# Designing an antibody Fv against a Deefgea AlpA family protein

The target was an AlpA family phage regulatory protein from Deefgea.

Target sequence: MRNYSDLQSGNNTAPASPWLTMGELTQRFKVTRASVYRWIANESFPAPVKFGRAARFEVAAVTAWEAKKIGGAQ

Starting Fv, numbered sequentially along each chain: VH: EVKLLESGGGLVQPGGSQKLSCAASGFTLSEWRLSWVRQAPGKGLEWIGEIEPDDGTTNYTPSLKDKFIISRDNAKNTLYLQMSKVRSEDTALYYCARVFLGALVYWGQGTTLTVSS VL: DIVMTQAAFSNPVTLGTSASISCRSSKSVLSSNGLNNLYWYLQKPGQSPQLLIYQASKRYSGVPDRFSSSGSGTDFTLRISRVEAEDVGVYYCAQGLETPTTFGGGTKLEIK

Computed backbone of the complex, before any changes:
Amino acid sequence: MRNYSDLQSGNNTAPASPWLTMGELTQRFKVTRASVYRWIANESFPAPVKFGRAARFEVAAVTAWEAKKIGGAQ
Amino acid sequence: EVKLLESGGGLVQPGGSQKLSCAASGFTLSEWRLSWVRQAPGKGLEWIGEIEPDDGTTNYTPSLKDKFIISRDNAKNTLYLQMSKVRSEDTALYYCARVFLGALVYWGQGTTLTVSS
Amino acid sequence: DIVMTQAAFSNPVTLGTSASISCRSSKSVLSSNGLNNLYWYLQKPGQSPQLLIYQASKRYSGVPDRFSSSGSGTDFTLRISRVEAEDVGVYYCAQGLETPTTFGGGTKLEIK
């Protein structure tokens, strides 16, 4: 295996960020920002963590919420 | 508990119009994506269209888009399917379903529309 | 539109043995976030469809672990180990990647 090509392929599989932006959430769920804020308020969607002015959502918390919501009554 | 109950089926003359209802309970209808799906006798499932949460954008199977209008009444927590110019091929069992993560998770029992001459 | 293709009948199976149901899509249902937008539904005689598998491999709540699904991209298989009489019905695959959502034609599970 050639070093450069294999290293580039390996780098392309680097771990994904543990954080999601609001834009990534709306694309993920195919909903508007209003829906996500409503879910925070009414559906126990994970609250964002603020980094200065930026709001970020933990991937693990979102994934746990997805599993609970699809499998639970609500 | 999440429940969906379709109604408004029955016997309709060819060329007529019909409006089906899907009453939602256990959740606020405008907050979720809903779909209409039909099944002709002895046939498979056919997706008709959907209504998106919040702003109520509708999307349809392209070949069906001019026959059906999906709407909702948030005060009554009810989804509607308006049909026009019905034909014998519109005879089917009509389901509504609530959608999450691309899955049709909760289904009603369906209401039967029969088109006869 | 993405066309979903299934055989109309499974190979007949003896109760307690395994069954497999295949589904093929006309284009990949893998989204950019790495999830396969492939779903399995069971319609038992006289009943509404019920969700079995979402996102290609995840069992819906209450679905027994003898149901499993594998595949990626365009080719998917639902497997039922230890088939029981209550598993009789029509199995539909569906894609949720693109509007319109499309279903396969359904595969009827037959018992010998």

Every structure and outcome here reflects a computed view of the interface, and none was measured in a laboratory.

## Step 1. H:Pro53 and H:Tyr106

The first step put alanine in place of H:Pro53 and arginine in place of H:Tyr106 (H: and L: mark the binder's heavy and light chains; target residues have no prefix). The proline had grazed Val31 and Ser35, and the tyrosine Gly72. The pair was predicted to weaken binding, so the starting design remained the parent sequence, the base for further replacements. No reliable binding geometry emerged, which such faint original contacts did little to explain.

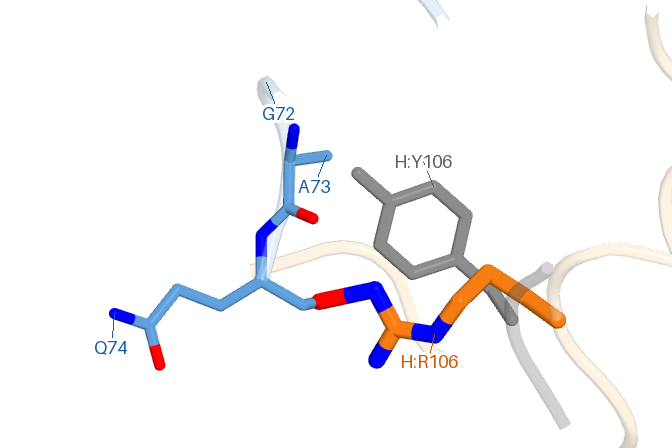
Arginine (new, orange) in place of H:Tyr106 (old, gray), with target residues Gly72, Ala73 and Gln74 in blue. Dashes in these pictures mark polar contacts in a single prediction; the discussion ignores those that don't recur across predictions.

## Step 2. H:Glu31 and H:Phe100

Methionine went in place of H:Glu31, which formed a salt bridge with Arg38, and tryptophan in place of H:Phe100, a CDR-H3 residue nestled against Phe29, Trp65, Glu66, Lys69 and Ile70. The modelled interface deteriorated sharply, leaving the Fv's position uncertain. The larger ring may have crowded this patch, although the lost charge could also have contributed.

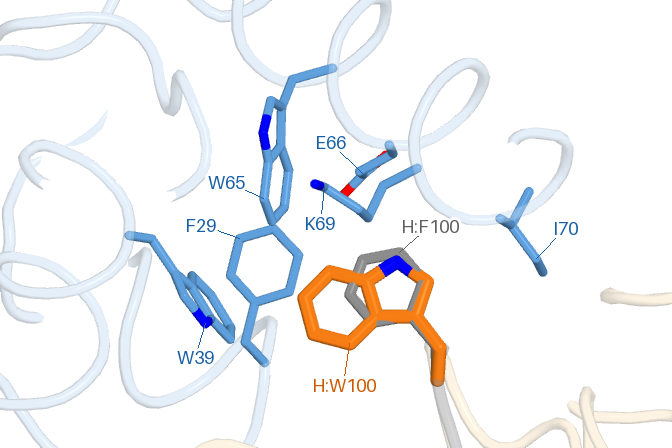
Tryptophan in place of H:Phe100, overlaid on the parent pose beside Phe29, Trp39, Trp65 and Ile70.

## Step 3. H:Pro53 and H:Asp54

CDR-H2 received arginine in place of H:Pro53, which lay lightly against Val31 and Ser35, and threonine in place of H:Asp54, which hydrogen-bonded to Ser35 and paired with Arg38. This variant was expected to be a weaker binder. It could not be placed with confidence, perhaps because the loop had become more positive beside a target arginine.

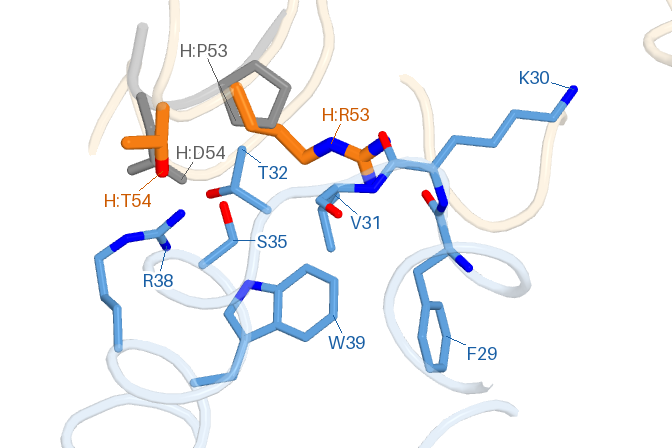
Arginine in place of H:Pro53 and threonine in place of H:Asp54, overlaid on the parent pose near Val31, Ser35 and Arg38.

## Step 4. L:Tyr60 and L:Ser61

In CDR-L2, tryptophan was tried in place of L:Tyr60 and arginine in place of L:Ser61. The tyrosine had rested on Ile70, while the serine hydrogen-bonded to the Gly71 backbone. Together the replacements were predicted to diminish binding greatly. No dependable complex formed in the model; two bulkier side chains may have fitted poorly at this end of the target helix.

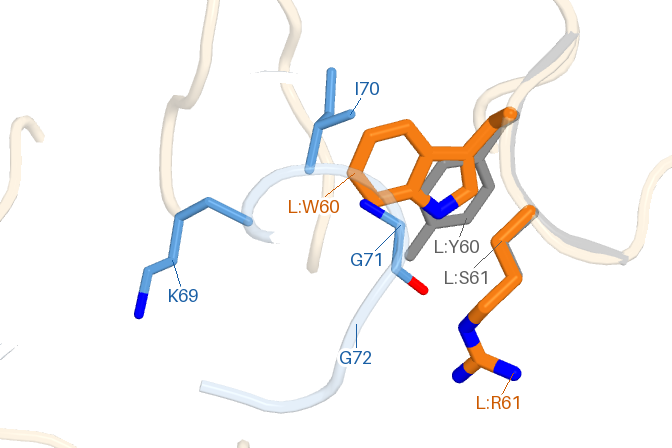
Tryptophan in place of L:Tyr60 and arginine in place of L:Ser61, overlaid on the parent pose near Ile70 and Gly71.

## Step 5. H:Pro53 and H:Phe100

Histidine in place of H:Pro53, at the edge of Val31 and Ser35, was combined with leucine in place of H:Phe100, whose partners included Phe29 and Trp65. The modelled interface deteriorated, and its new contacts were uncertain. Leucine is hydrophobic but lacks a flat ring, so it may have matched those aromatic neighbours less well. The histidine's share could not be separated.

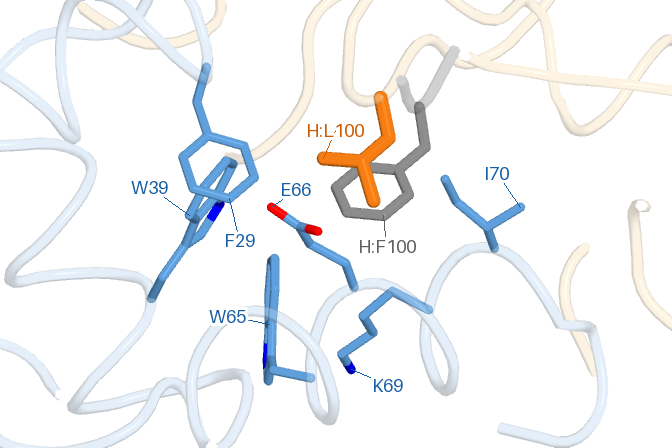
Leucine in place of H:Phe100, with Phe29, Trp39, Trp65 and Ile70.

## Step 6. H:Arg98 and H:Val105

This step introduced glutamine in place of H:Arg98, which had no consistent target partner, and isoleucine in place of H:Val105, which touched Ile70. A weaker binder was expected. H:Ile105 kept that contact and H:Gln98 brushed Lys69, but the Fv shifted, with H:Trp32 now against Trp39 and Trp65, and H:Asp54 against Thr32. These added contacts did not explain the decline.

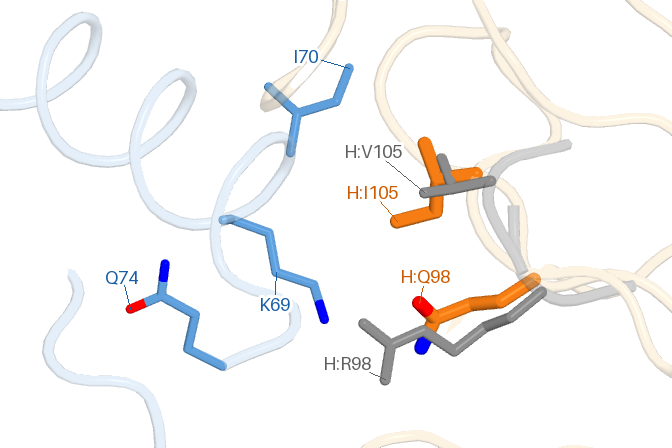
Glutamine in place of H:Arg98 and isoleucine in place of H:Val105, near Lys69, Ile70 and Gln74.

## Step 7. H:Leu101 and L:Tyr54

Valine went in place of H:Leu101, which lay against Phe29, Glu66 and Ile70, and arginine in place of L:Tyr54, a framework residue also touching Ile70. The combination was predicted to weaken binding severely, and gave no trustworthy arrangement. Shortening one side chain and charging another plausibly stripped nonpolar cover from Ile70.

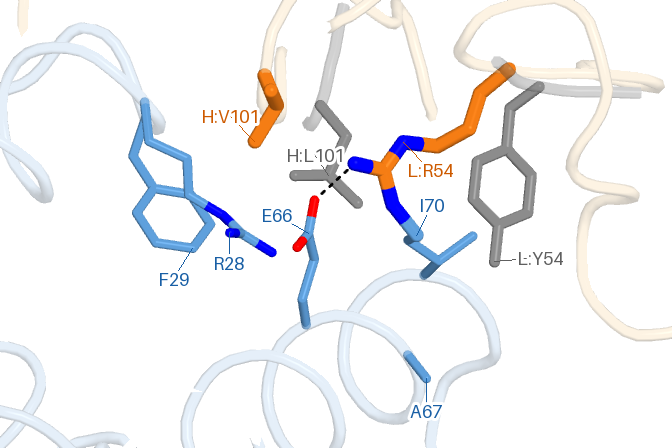
Valine in place of H:Leu101 and arginine in place of L:Tyr54, with Phe29, Glu66 and Ile70.

## Step 8. H:Phe100 and L:Tyr54

Next came glycine in place of H:Phe100 and isoleucine in place of L:Tyr54. Both rings had contacted Ile70, with the phenylalanine also reaching Phe29 and Trp65. The variant was expected to be a much weaker binder. Its orientation was unresolved. Glycine probably left a gap and loosened CDR-H3, though the tyrosine's loss may also have mattered.

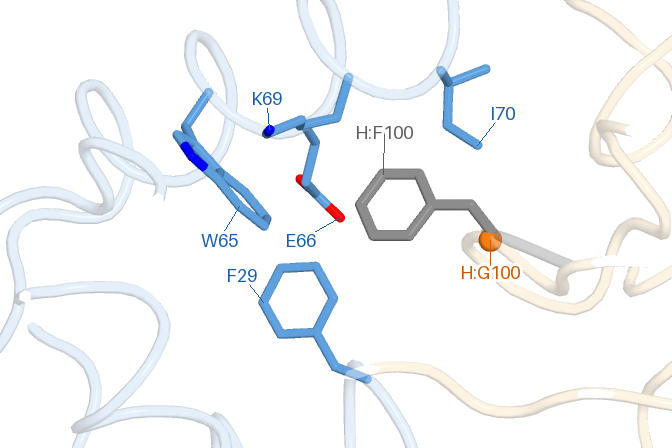
Glycine in place of H:Phe100, facing Phe29, Trp65 and Ile70.

## Step 9. H:Arg98 and H:Phe100

Leucine in place of H:Arg98, which lacked a steady contact, accompanied tyrosine in place of H:Phe100, in the patch around Phe29 and Trp65. The modelled interface deteriorated markedly, with no convincing fit. Tyrosine adds only a hydroxyl, but burying one without a partner can be costly. Alternatively, the arginine may have supported the loop's shape, which would also fit step 6.

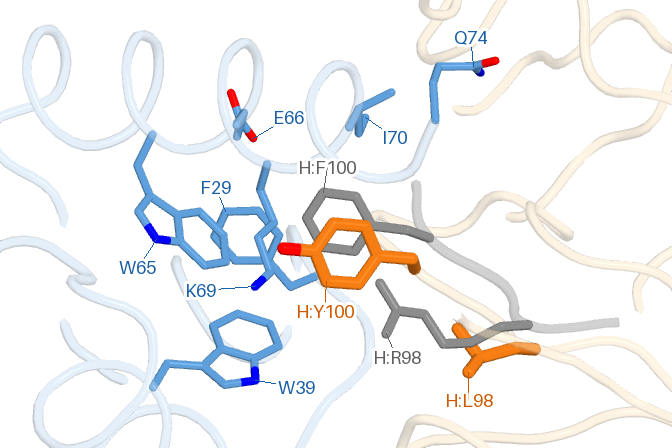
Leucine in place of H:Arg98 and tyrosine in place of H:Phe100, near Phe29, Trp65, Lys69 and Ile70.

## Step 10. H:Arg33 and H:Asp54

Glutamate was put in place of H:Arg33, a hydrogen-bond donor to the Lys30 backbone, and asparagine in place of H:Asp54, the partner of Ser35 and Arg38. This was predicted to diminish binding substantially. The new contacts could not be read reliably, but glutamate cannot normally donate that hydrogen bond and asparagine cannot form a salt bridge, so either might have been responsible.

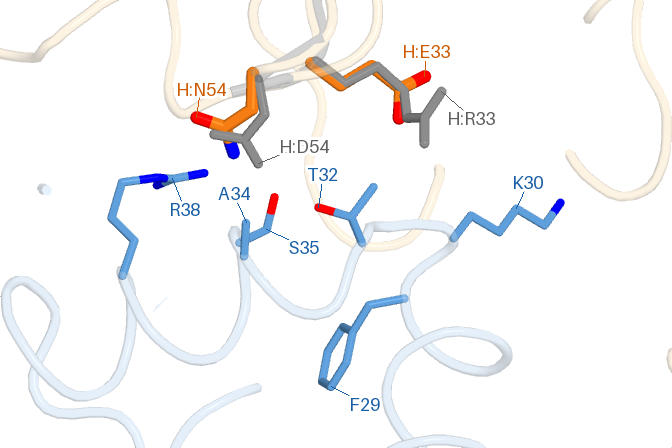
Glutamate in place of H:Arg33 and asparagine in place of H:Asp54, overlaid on the parent pose near Lys30, Ser35 and Arg38.

## Step 11. H:Phe100 and H:Tyr106

CDR-H3 took threonine in place of H:Phe100, which spanned Phe29, Trp65 and Ile70, and tryptophan in place of H:Tyr106, which skimmed Gly72. A far weaker binder was expected, and the model settled on no clear complex. Small, polar threonine presumably could not fill the ring's space, and any benefit from the peripheral tryptophan was insufficient.

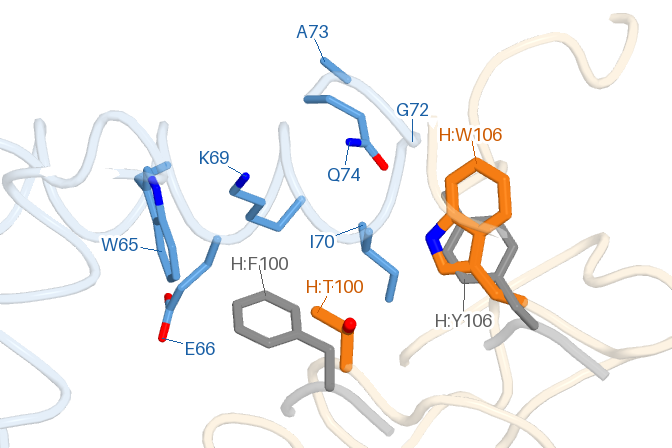
Threonine in place of H:Phe100 and tryptophan in place of H:Tyr106, with Trp65, Ile70 and Gly72.

## Step 12. H:Val105 and H:Tyr106

The replacements were leucine in place of H:Val105, against Ile70, and threonine in place of H:Tyr106, just within reach of Gly72. They were predicted to weaken binding. H:Leu105 still met Ile70, whereas H:Thr106 had no lasting contact; elsewhere H:Trp32 gained Trp39 and H:Asp54 gained Thr32 as packing partners. The contacts offered no clear cause.

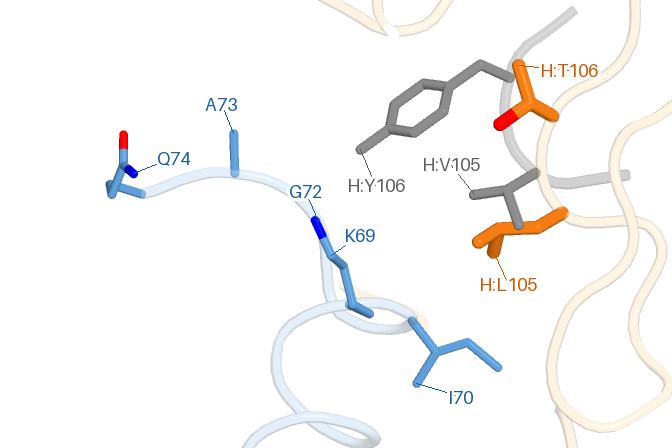
Leucine in place of H:Val105 and threonine in place of H:Tyr106, near Ile70 and Gly72.

## Step 13. H:Asp54 and H:Leu101

Serine stood in place of H:Asp54 and glycine in place of H:Leu101. The aspartate had engaged Ser35 and Arg38, and the leucine Phe29, Glu66 and Ile70. The modelled interface deteriorated greatly. No secure placement was found, probably because a salt bridge and hydrophobic packing were removed together.

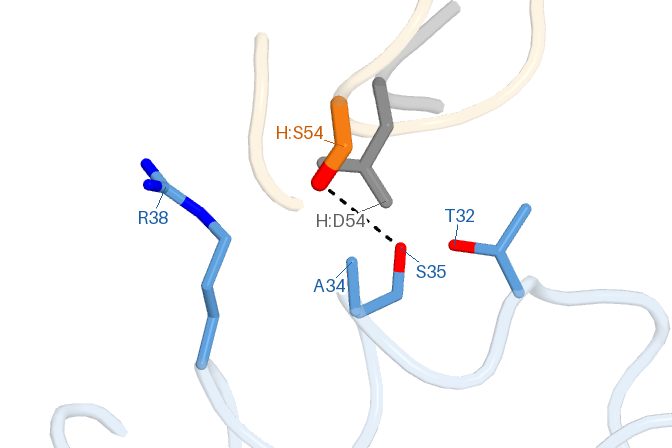
Serine in place of H:Asp54, beside Thr32, Ser35 and Arg38.

## Step 14. H:Glu52 and H:Gly102

Leucine went in place of H:Glu52 in CDR-H2, and histidine in place of H:Gly102 in CDR-H3. Neither original residue had touched the target consistently. The pair was predicted to boost binding greatly, and both entered the parent sequence.

Both new side chains lay against Lys30, and H:His102 hydrogen-bonded to the Arg28 backbone. H:Glu50 gained a salt bridge with Lys30, while H:Arg33 traded its hydrogen bond to that residue's backbone for packing, bringing two positive charges close. H:Glu31 also no longer sat near the similarly charged Glu43. Lysine has a nonpolar stem and a charged tip, and accommodating both probably helped, although neither replacement could be credited alone.

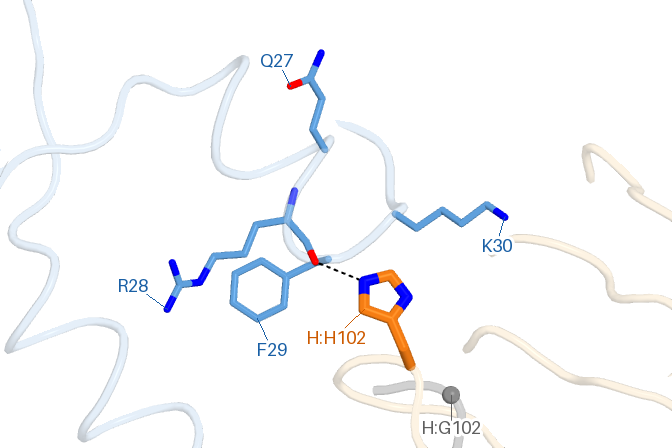
Histidine in place of H:Gly102, with Gln27, Arg28, Phe29 and Lys30.

## Step 15. H:Glu31 and L:Thr101

The new parent sequence received lysine in place of H:Glu31, which paired with Arg38, and tyrosine in place of L:Thr101, a CDR-L3 residue without a regular partner. Predicted binding was essentially unchanged, and neither replacement was kept. H:Lys31 still touched Arg38 despite their like charges, and L:Tyr101 hydrogen-bonded to Lys30. H:Phe100 gained contact with Glu66 but lost Trp39, H:Leu101 lost Ile70, and H:Asp54 lost its bond to the Ser35 backbone. Gains and losses may have cancelled.

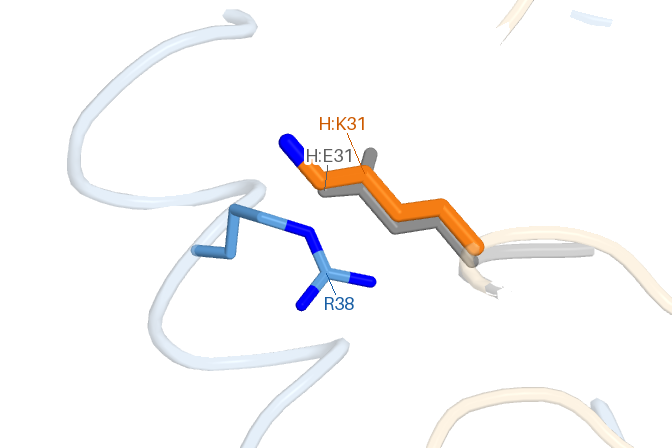
Lysine in place of H:Glu31, beside Arg38.

## Step 16. L:Asn33 and L:Thr101

Aspartate in place of L:Asn33, which grazed Arg28 from CDR-L1, was paired with tyrosine in place of the unengaged L:Thr101. This variant was expected to be a stronger binder and became the parent sequence. L:Asp33 formed a salt bridge with Arg28, L:Tyr101 hydrogen-bonded to Lys30 as L:Thr99 ceased to, and H:Phe100 gained contact with Glu66. The new charge pair was a plausible contributor, but the tyrosine was never tested alone.

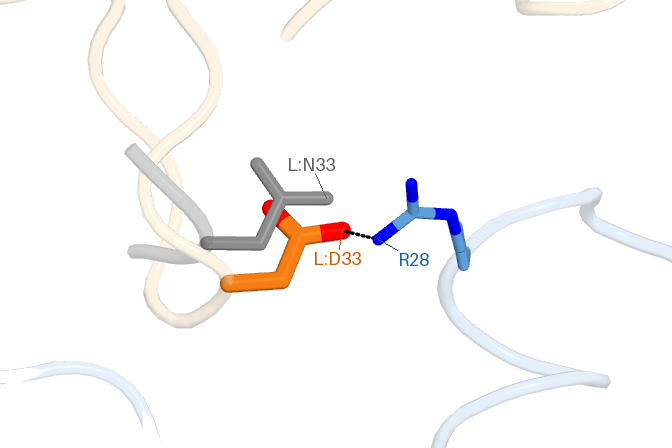
Aspartate in place of L:Asn33, beside Arg28.

## Step 17. H:Glu31 and H:Asp54

Alanine was tried in place of H:Glu31 and tryptophan in place of H:Asp54. Both acids had formed salt bridges with Arg38, and the aspartate also hydrogen-bonded to Thr32 and Ser35. The modelled interface deteriorated sharply, so the parent sequence stood. H:Ala31 only brushed Trp39, while H:Trp54 leaned on Ser35 and Arg38 without those polar bonds. Since step 15 had tolerated losing H:Glu31, the likelier cause was replacing the aspartate, or removing both acids at once.

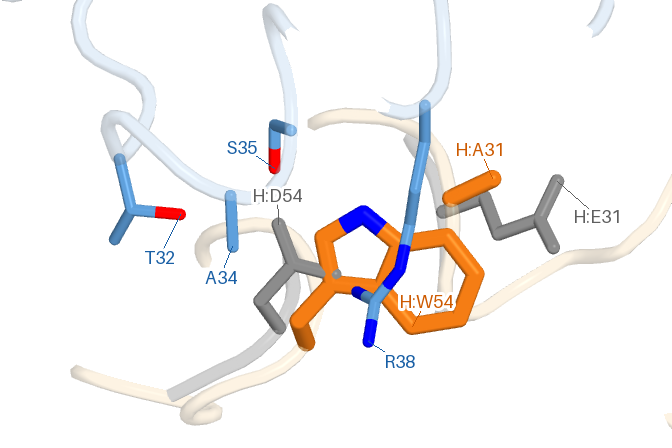
Alanine in place of H:Glu31 and tryptophan in place of H:Asp54, near Thr32, Ser35 and Arg38.

## The resulting design

The best design came from step 16 and carried H:Leu52, H:His102, L:Asp33 and L:Tyr101. Together these were predicted to strengthen binding greatly over the start.

Final sequence: VH: EVKLLESGGGLVQPGGSQKLSCAASGFTLSEWRLSWVRQAPGKGLEWIGEILPDDGTTNYTPSLKDKFIISRDNAKNTLYLQMSKVRSEDTALYYCARVFLHALVYWGQGTTLTVSS VL: DIVMTQAAFSNPVTLGTSASISCRSSKSVLSSDGLNNLYWYLQKPGQSPQLLIYQASKRYSGVPDRFSSSGSGTDFTLRISRVEAEDVGVYYCAQGLETPYTFGGGTKLEIK

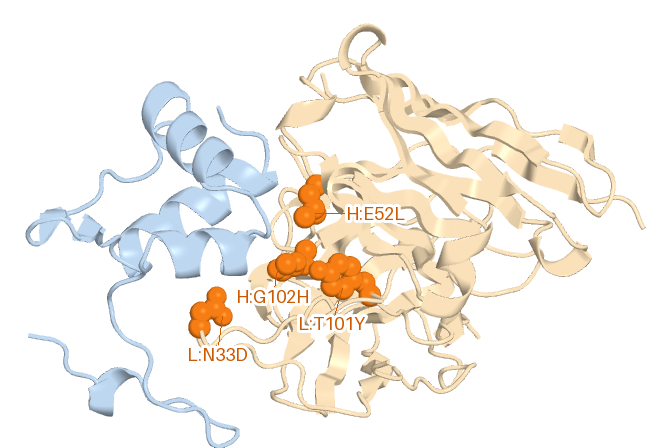
The whole final complex, with the target pale blue, the binder pale orange and side chains that differ from the start as orange spheres.

## What this target wants from a binder

The predictions favored a hydrophobic centre: phenylalanine at H:100 against Phe29, Trp39, Trp65 and Ile70, leucine at H:101 beside it, and H:Val105, L:Tyr54 and L:Tyr60 around Ile70.

Around that centre, they favored partners for the target's basic residues. Arg38 was met by H:Glu31 and H:Asp54, with the small, hydrogen-bonding aspartate appearing more important. Arg28 took an acid at L:33 and a backbone hydrogen bond from H:His102. Lys30 suited packing from H:Leu52 and H:His102 combined with polar contacts from H:Glu50 and L:Tyr101.

The predictions argued against replacing H:Phe100 or H:Asp54, even conservatively, shrinking H:Leu101, or altering the residues around Ile70. Variants changing H:Pro53, H:Arg98 or H:Tyr106 also fared poorly despite those residues' sparse initial contacts. Because replacements always came in pairs, these preferences remain inferences. Both predicted gains came from keeping the main contact residues and recruiting positions that had scarcely touched the target.